The target was a DUF1643 domain-containing protein from Enterococcus. Its site was a largely helical surface, with exposed leucines and threonines bordered by charged side chains and loops.

Target sequence: MINKQLITIKSEAWSDETNTHRYVLRREWFEGTEDKKGNLAAVVTIRPSSTSPYTEDLTMMLIEKNVRQLGFSGFIAVNLFSSIEAKDRASFLKGMDKQSLEVFTTVLSEKRISQIIFAVGSIVKTNSVAMDQTKRCYNLLTPKQKKLTKVLVNSTGAIAHPLSVYARKKWLLGKTECLFSKAGDLAKK

The starting design was a 66-residue minibinder that laid a beta sheet against this surface.

Starting sequence: DLDLTIYLYRSEDGKYDIMVFQFGDEYRWVLFDKNDRIIDMGEANKKEMKKYLKSFPKLKLIRKTN

A model of the two together, with the target as the first chain:
């Protein structure tokens, strides 16, 4: 007897007409062919690597693995910055694109989201542009959404990136207060 | 059931854009300068949002998205 298991994966990307910005990467998984529409995690990252729904950069692979390990049926990835080629400092300095803000708020209103995770890493503590953008994104959240919001952290409670050695095997989620503490400060328990 | 409405306002002199996100009775707003840079943002209830928008001399509604 040979056991066969079917897994269905849906992947969807939202981008601009010129393929220089990616606003959303959505991935869902389920057994068989019937979508049971389980709960989703929203994941906020720094910036996208690709506009393709097939993107398989290491950051996205680690997000997918860890979101699955946390028991979600998929994720919706959004970014602090939507530009794929962040070589243009003028684009970075212009702050948030109006379309990015609209998409961010729209997708985070999805009913199936039961957790919002800031997986932005320690760069938000050392780069004022990244810090300001993190504050802006967080401050757009409603009180209900803020209750669902956590931050990817290491074992000491410091902000971690999905690529960090501390986050590769298992995600630890901390309180959002660590996003706004000064560099070098420790979050209280 | 999405309860989000998005408004984009522009001041008559073209100096400001204001993006307003309405979640039922709660509002978030973002103020942009003429170069599309965010210069301020905040949260509001209906009364506060109405007062904030009136503090601009003349606003035109450019877009409303549900």
């Amino acid at each position: 007897m040979i056991n066969k298991q079917l897994i269905t994966i849906k992947s969807e990307a939202w981008s601009d007409e010129t393929n220089t910005h990616r606003y959303v990467l959505r991935r869902e998984w389920f057994e068989g062919t019937e979508d049971k529409k389980g709960n989703l995690a929203a994941v906020v990252t720094i910036r996208p690597s690709s506009t393709s729904p097939y993107t398989e950069d290491l950051t996205m692979m680690l997000i997918e693995k860890n979101v699955r390990q946390l028991g979600f049926s998929g994720f919706i990835a959004v970014n602090l910055f939507s530009s794929i080629e962040a070589k243009d400092r003028a684009s970075f300095l212009k702050g948030m694109d109006k379309q990015s803000l609209e998409v961010f708020t729209t997708v985070l209103s999805e009913k199936r989201i039961s957790q919002i995770i800031f997986a932005v890493g320690s760069i938000v503590k050392t780069n004022s542009v990244a810090m300001d953008q993190t504050k802006r994104c967080y401050n757009l959240l409603t009180p209900k959404q803020k209750k669902l919001t956590k931050v990817l952290v290491n074992s000491t409670g410091a902000i971690a990136h999905p690529l960090s050695v501390y986050a590769r095997k298992k995600w630890l989620l901390g309180k959002t207060e660590c996003l706004f503490s000064k560099a070098g400060d420790l979050a209280k328990k | 059931d999405l309860d989000l409405t998005i408004y984009l306002y522009r001041s008559e002199d073209g100096k400001y854009d204001i993006m307003v996100f309405q979640f039922g009775d709660e509002y978030r707003w973002v103020l942009f300068d003429k170069n599309d840079r965010i210069i301020d943002m905040g949260e509001a209830n209906k009364k506060e949002m109405k007062k904030y928008l009136k503090s601009f001399p003349k606003l035109k509604l450019i877009r409303k998205t549900n």

On the target, the site took in one stretch from Lys94 to Lys111 and another from Gln133 to Lys146. Substitutions were always in the binder, and the contact partners named for them belong to the target. All structures and outcomes here came from prediction, and none was measured.

Candidate 1 made F23Y and T65K in the starting design. Phe23, on strand 2, had rested against the target's Thr142, and Thr65, on strand 5, had hydrogen-bonded to Glu102. The candidate ranked higher and became the running best. Tyr23 kept the Thr142 contact, while Lys65 only grazed Glu102, so the contacts did not explain the gain.

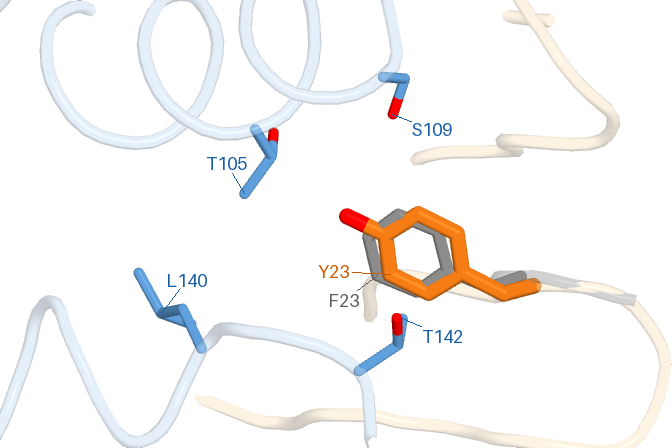
F23Y near target Thr105, Ser109, Leu140 and Thr142, with the old side chain gray, the new one orange and target residues blue. Dashes in these pictures mark polar contacts in a single prediction; the description keeps to bonds found in a majority of the models.

Candidate 2 combined F21Q with the reversion Y23F. On strand 2, Phe21 had covered the target's Leu101, Thr105 and Leu140, and Tyr23 had met Thr142. It ranked far lower, and the binder could not be placed reliably. Since Phe23 had been workable at the start, the likelier cause was putting polar glutamine on a hydrophobic patch.

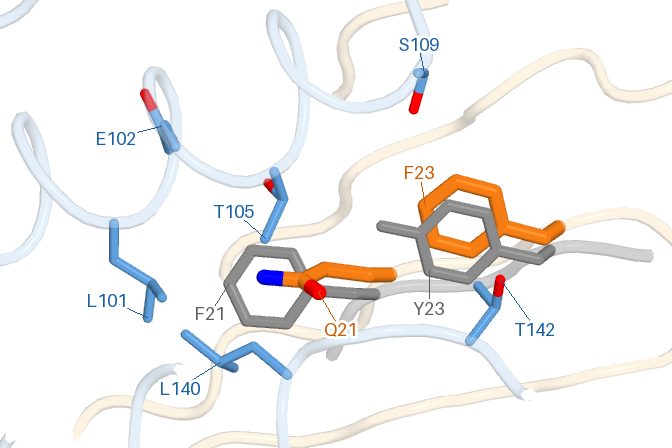
F21Q and Y23F with target Leu101, Thr105, Leu140 and Thr142.

Candidate 3 carried L2D, Y23A and D36Y. In the binder's loops, Leu2 had no lasting partner and Asp36 had formed a salt bridge with the target's Lys98; Tyr23 had lain against Thr142. These substitutions were predicted to destabilize the complex greatly. No dependable binding geometry emerged, perhaps because a ring and a charge pair were removed together.

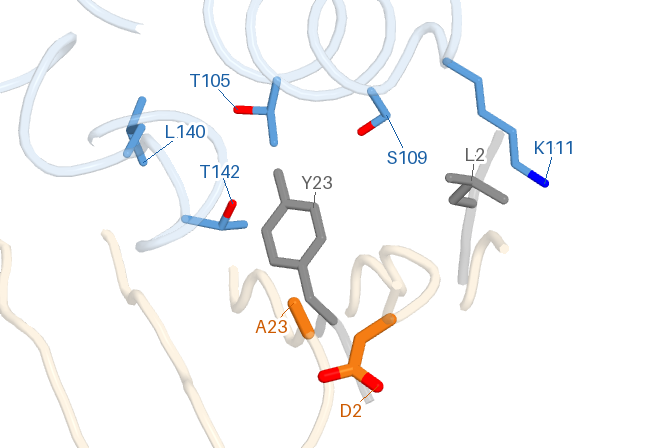
Y23A and L2D with target Ser109, Lys111, Leu140 and Thr142.

Candidate 4 changed three loop residues through L2M, L4A and R37P. Only Leu4 had held steady contacts, with the target's Thr105 and Thr106. The result ranked far below the running best. Ala4 lost both partners, Met2 brushed Ser109 and Pro37 made no lasting contact. The shorter side chain at position 4 was a plausible cause, though proline might also have strained its loop.

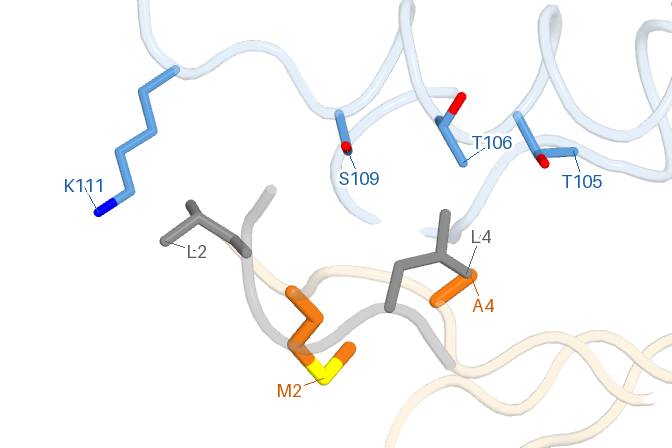
L4A and L2M beside target Thr105, Thr106, Ser109 and Lys111.

Candidate 5 paired D1L with R28M. Asp1 had no steady partner, whereas Arg28, on strand 3, had hydrogen-bonded to the target backbone at Asn139 and Leu141 and leaned on Leu140. A large destabilization was predicted. Leu1 stayed free, and Met28 kept only the Leu140 contact, which the binder's Phe21 lost. Methionine's side chain cannot donate hydrogen bonds, and that probably outweighed any relief from removing a positive charge near the target's Lys146.

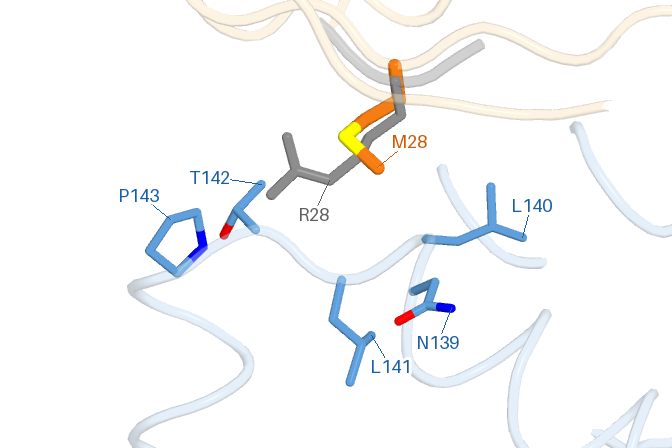
R28M against the target segment from Asn139 to Pro143.

Candidate 6 introduced F32Y, M49L and P57K. Phe32, on strand 3, had packed against the target's Lys98 and Leu101; helical Met49 and loop residue Pro57 had no steady partners. The set was predicted to stabilize the complex, and all three were carried forward. Tyr32 added a contact with Asp97. The binder's Asp36 gained a hydrogen bond to the Lys98 backbone and also touched Asp97, despite their like charges. A closer fit here seemed the likely benefit, although Leu49 and Lys57, still without partners, could have acted through the fold.

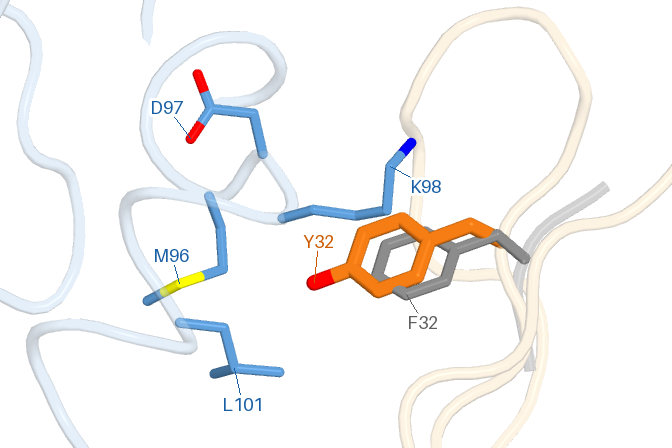
F32Y among target Met96, Asp97, Lys98 and Leu101.

Candidate 7 comprised L4I, D17E and R37E. Leu4 had touched the target's Thr105, Asp17 on strand 2 had made a salt bridge with Lys98, and Arg37 had skimmed Leu93. It ranked much lower. Ile4 shifted to Ser109, Glu17 kept the bridge and Glu37 grazed Lys94. The binder also lost Tyr32's contact with Asp97 and a salt bridge from Asp1 to Lys144. Even conservative changes in branching and length may have displaced the sheet.

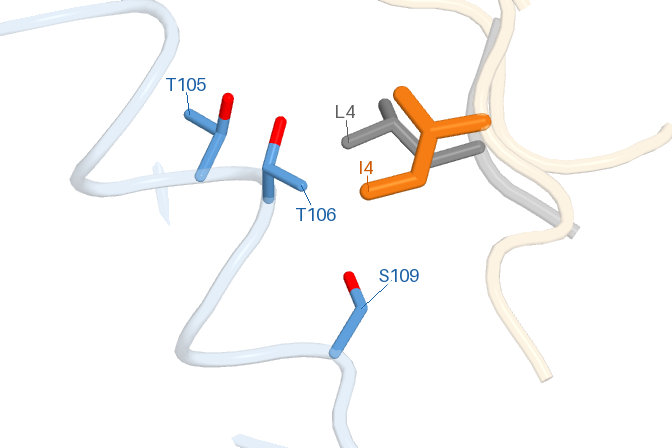
L4I next to target Thr105, Thr106 and Ser109.

In candidate 8, the substitutions were V30M and R63Y. Val30, on strand 3, had sat against the target's Leu101, and Arg63, on strand 5, had formed a salt bridge with Glu102. The pair was predicted to be strongly destabilizing. Met30 reached further, adding Arg136 and Leu140, and Tyr63 hydrogen-bonded to Glu102, but the binder's Met41 lost Leu140 and its Asp36 lost some contact with Lys98. Crowding, the missing charge pair or both could have been responsible.

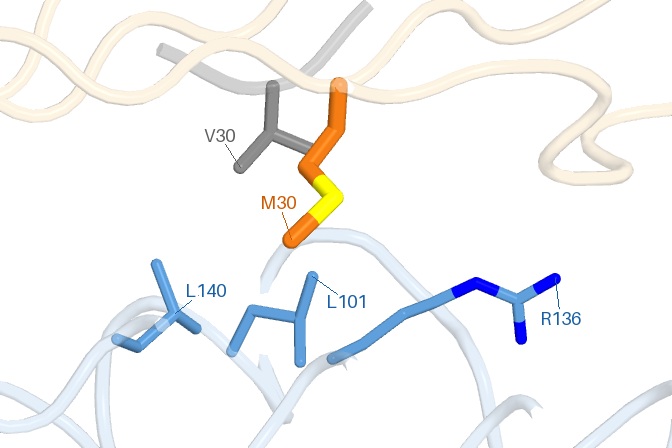
V30M with target Leu101, Arg136 and Leu140.

Candidate 9 altered neighboring loop residues with D36R and R37K. Asp36 had touched the target's Asp97 and held Lys98 by a salt bridge and a backbone hydrogen bond; Arg37 had only just reached Leu93. This candidate ranked far lower, with its placement left uncertain. R37K preserved charge, so the charge reversal facing Lys98 was the stronger suspect.

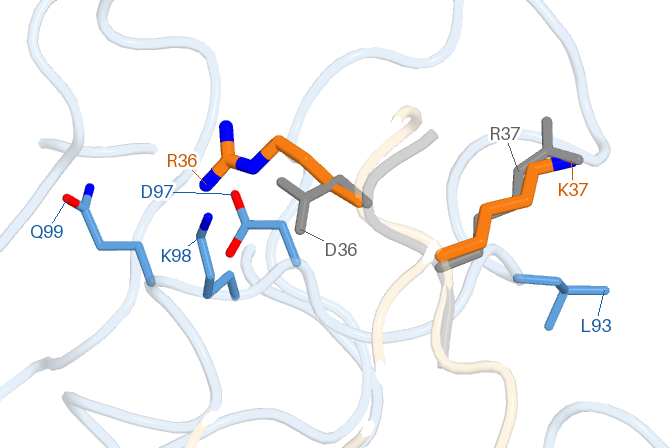
D36R and R37K near target Leu93, Asp97, Lys98 and Gln99.

Candidate 10 brought together F21Y, R28T and R63L. Phe21 had spanned the target's Leu101, Thr105 and Leu140, Arg28 had bonded to the backbone of Asn139 and Leu141, and Arg63 had paired with Glu102. The ranking fell steeply, and the model settled on no trustworthy arrangement. Two polar anchors had gone and a hydroxyl had been added at a hydrophobic contact, any of which might have contributed.

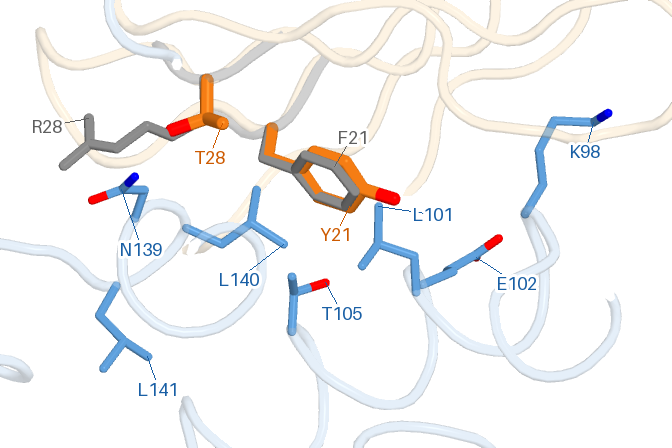
F21Y and R28T, laid onto the earlier design's pose, with target Leu101, Thr105, Asn139, Leu140 and Leu141.

Candidate 11 made L2E and M19L. Leu2 had lacked a steady partner, while Met19, on strand 2, had lain against the target's Lys98 and Glu102. It ranked higher, and both substitutions entered the running best. Glu2 remained free, Leu19 kept the same partners, and the binder's Phe21 gained contact with Glu102. The less flexible leucine may have seated the strand better, though a longer-range effect of Glu2's charge could not be excluded.

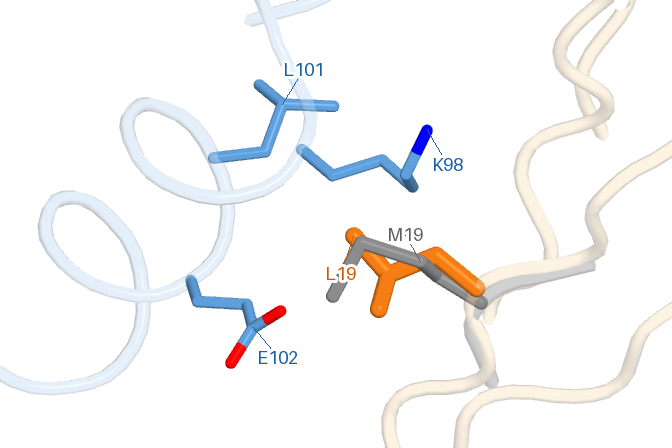
M19L beside target Lys98, Leu101 and Glu102.

Candidate 12 joined L4Y to the reversion Y32F. Leu4 had rested on the target's Thr105 and Thr106. Tyr32 by now hydrogen-bonded to the backbone of Met96 and Asp97, besides touching Lys98 and Leu101. The candidate ranked lower. Phe32 lost those bonds and the Leu101 contact. Tyr4 kept Thr105 and bonded to the Leu140 backbone, while the binder's Arg28 lost its bond to Leu141. This suggested that the hydroxyl at position 32 was useful, without isolating its effect.

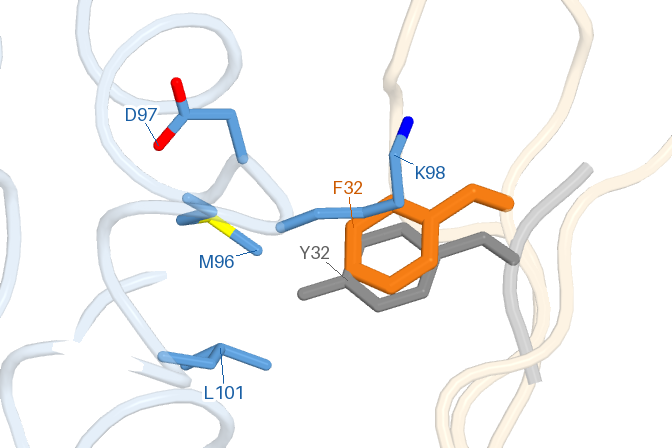
Y32F with target Met96, Asp97, Lys98 and Leu101.

Candidate 13 replaced three aspartates through D1K, D17E and D36K. Asp1 had brushed the target's Lys111 and Lys144, and the other two had both formed salt bridges with Lys98. The prediction was a severe destabilization. Lys1 touched Lys111 and Glu17 retained its bridge, but Lys36 put a positive charge beside Lys98, and the binder's Tyr32 lost its backbone hydrogen bonds. Repulsion probably helped to loosen this edge of the interface.

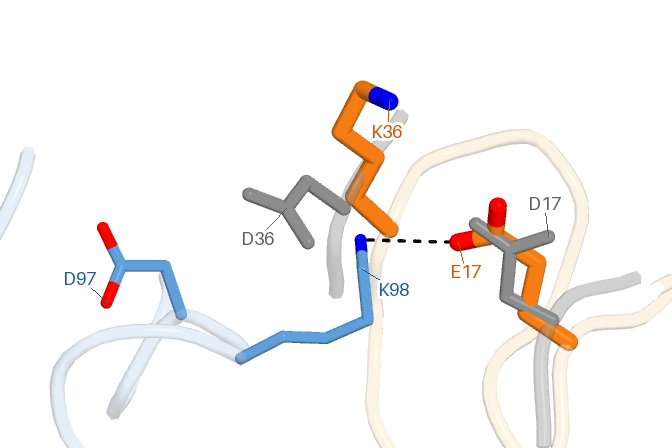
D36K and D17E with target Asp97 and Lys98.

Candidate 14 applied D1E and L4S to the binder's N-terminal loop. Asp1 had made only glancing contacts, while Leu4 had covered the target's Thr105 and Thr106. It ranked below the running best. Neither new residue held a steady contact. As with Ala4, the binder's Tyr23 gained a hydrogen bond to the Leu140 backbone, which apparently did not make up for the lost leucine packing.

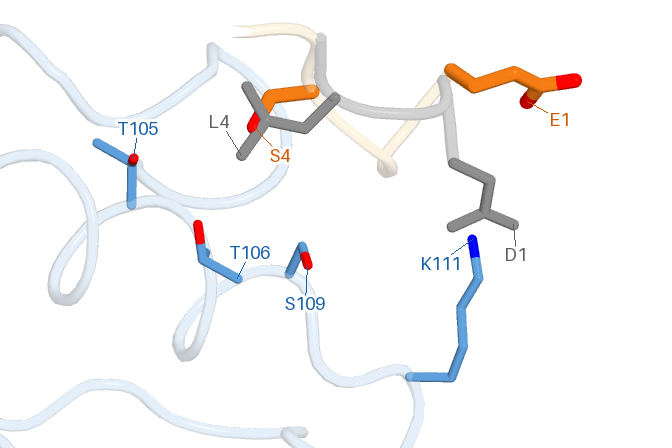
L4S and D1E near target Thr105, Thr106, Ser109 and Lys111.

Candidate 15 contained D17E, L19M and D36N. All three original residues had met the target's Lys98, the aspartates through salt bridges, and Leu19 had also touched Glu102. Together the substitutions ranked much lower. Glu17 and Met19 kept their partners, but Asn36 offered Lys98 only a neutral hydrogen bond, and the binder's Phe21 lost Glu102. Position 36 seemed to need charge as well as shape, although the other changes may have shared the cost.

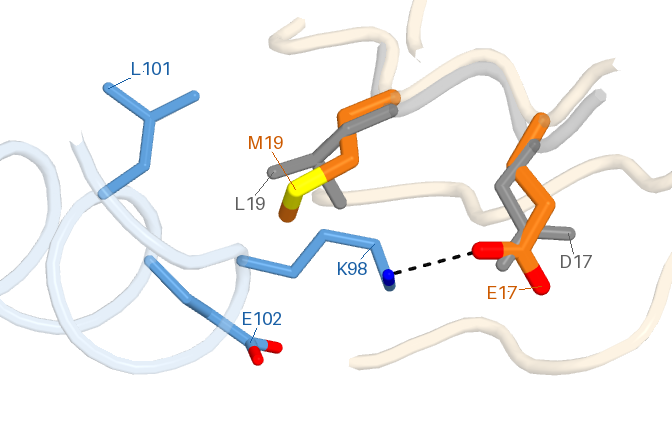
L19M and D17E alongside target Lys98, Leu101 and Glu102.

Candidate 16 coupled D17E with L19S on strand 2. Asp17 had packed and paired with the target's Lys98, and Leu19 had contacted Lys98 and Glu102. The complex was predicted to be greatly destabilized. Glu17 kept only the salt bridge, Ser19 scarcely reached either partner, and the binder's Tyr32 lost its hold on Met96 and Asp97. Serine was probably too small to fill the space. Every candidate containing Glu17 had also fared badly, though it never appeared alone.

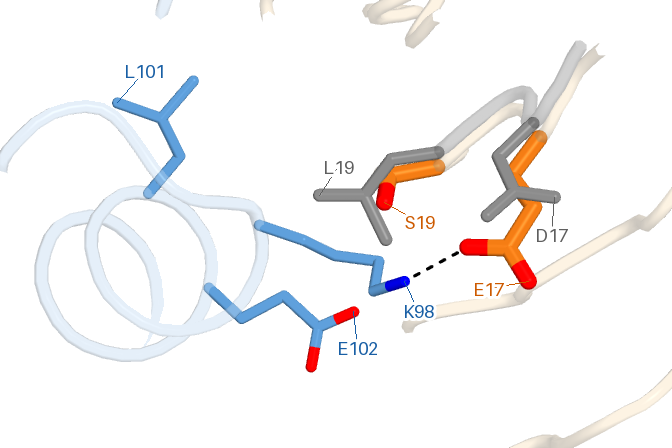
L19S and D17E with target Lys98, Leu101 and Glu102.

Candidate 17 made D1W and E26I at the rim, where Asp1 had grazed the target's Lys111 and Lys144, and Glu26, on strand 3, had skimmed Pro143. It ranked lower. Trp1 lay against Ser109 and Lys111, Ile26 found no steady partner, and the binder's Arg28 gained a bond to the Leu140 backbone. These contacts offered no clear reason for the decline.

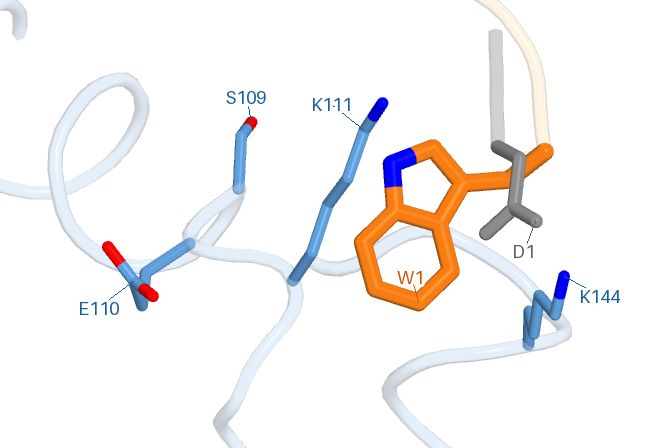
D1W near target Ser109, Glu110, Lys111 and Lys144.

Candidate 18 carried L8F and R28Y. Leu8, on strand 1, had lightly touched the target's Lys98, and Arg28 had bonded to the backbone of Asn139 and Leu141. It ranked far lower. Phe8 packed against Lys98, but the binder's Arg10 now lay near that like charge. Tyr28 rested on Asn139 and Leu140 without the hydrogen bonds. As with Met28, packing appeared to be a poor replacement for them.

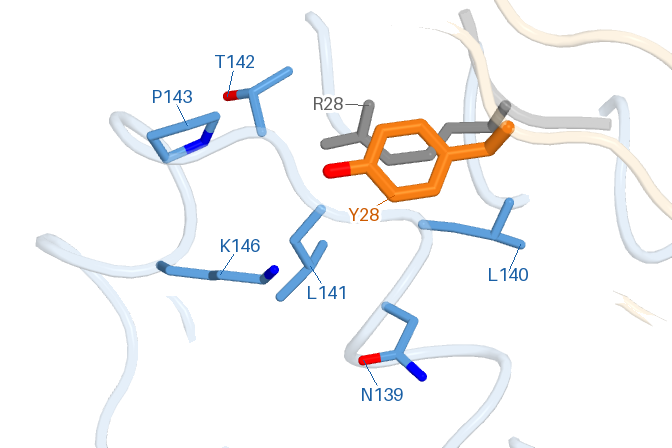
R28Y with target Asn139 through Pro143 and Lys146.

The best design overall was candidate 11, which carried L2E, M19L, F23Y, F32Y, M49L, P57K and T65K. It ranked far higher than the start, and its interface was predicted with confidence.

Final sequence: DEDLTIYLYRSEDGKYDILVFQYGDEYRWVLYDKNDRIIDMGEANKKELKKYLKSFKKLKLIRKKN

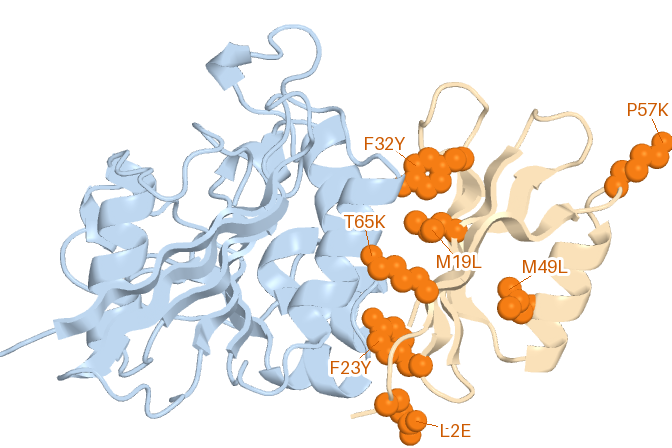
The whole final complex, with the target pale blue, the binder pale orange and side chains that differ from the start as orange spheres.

Because substitutions always came in groups, preferences at single positions remained inferences. The predictions favored a sheet with a hydrophobic center: Phe21 over the target's Leu101, Thr105 and Leu140, compact Val30 on Leu101, and Leu19 against Lys98 and Glu102. The binder's Leu4 covered Thr105 and Thr106, and its Tyr23 met Thr142. Its Ile6, Ile38 and Met41 added packing, and its Glu43 paired with Lys146, but these were never varied.

Around that center, the predictions favored specific polar partners: Asp17 and Asp36 for the target's Lys98, Arg63 for its Glu102, Tyr32 for its backbone at Met96 and Asp97, and Arg28 for its backbone at Asn139 and Leu141. They disfavored candidates that removed the negative charge at binder position 36, lengthened the side chain at 17 or 30, added polarity at 21, put serine at 19, or replaced Leu4 or either anchoring arginine, even when a larger side chain touched more of the target.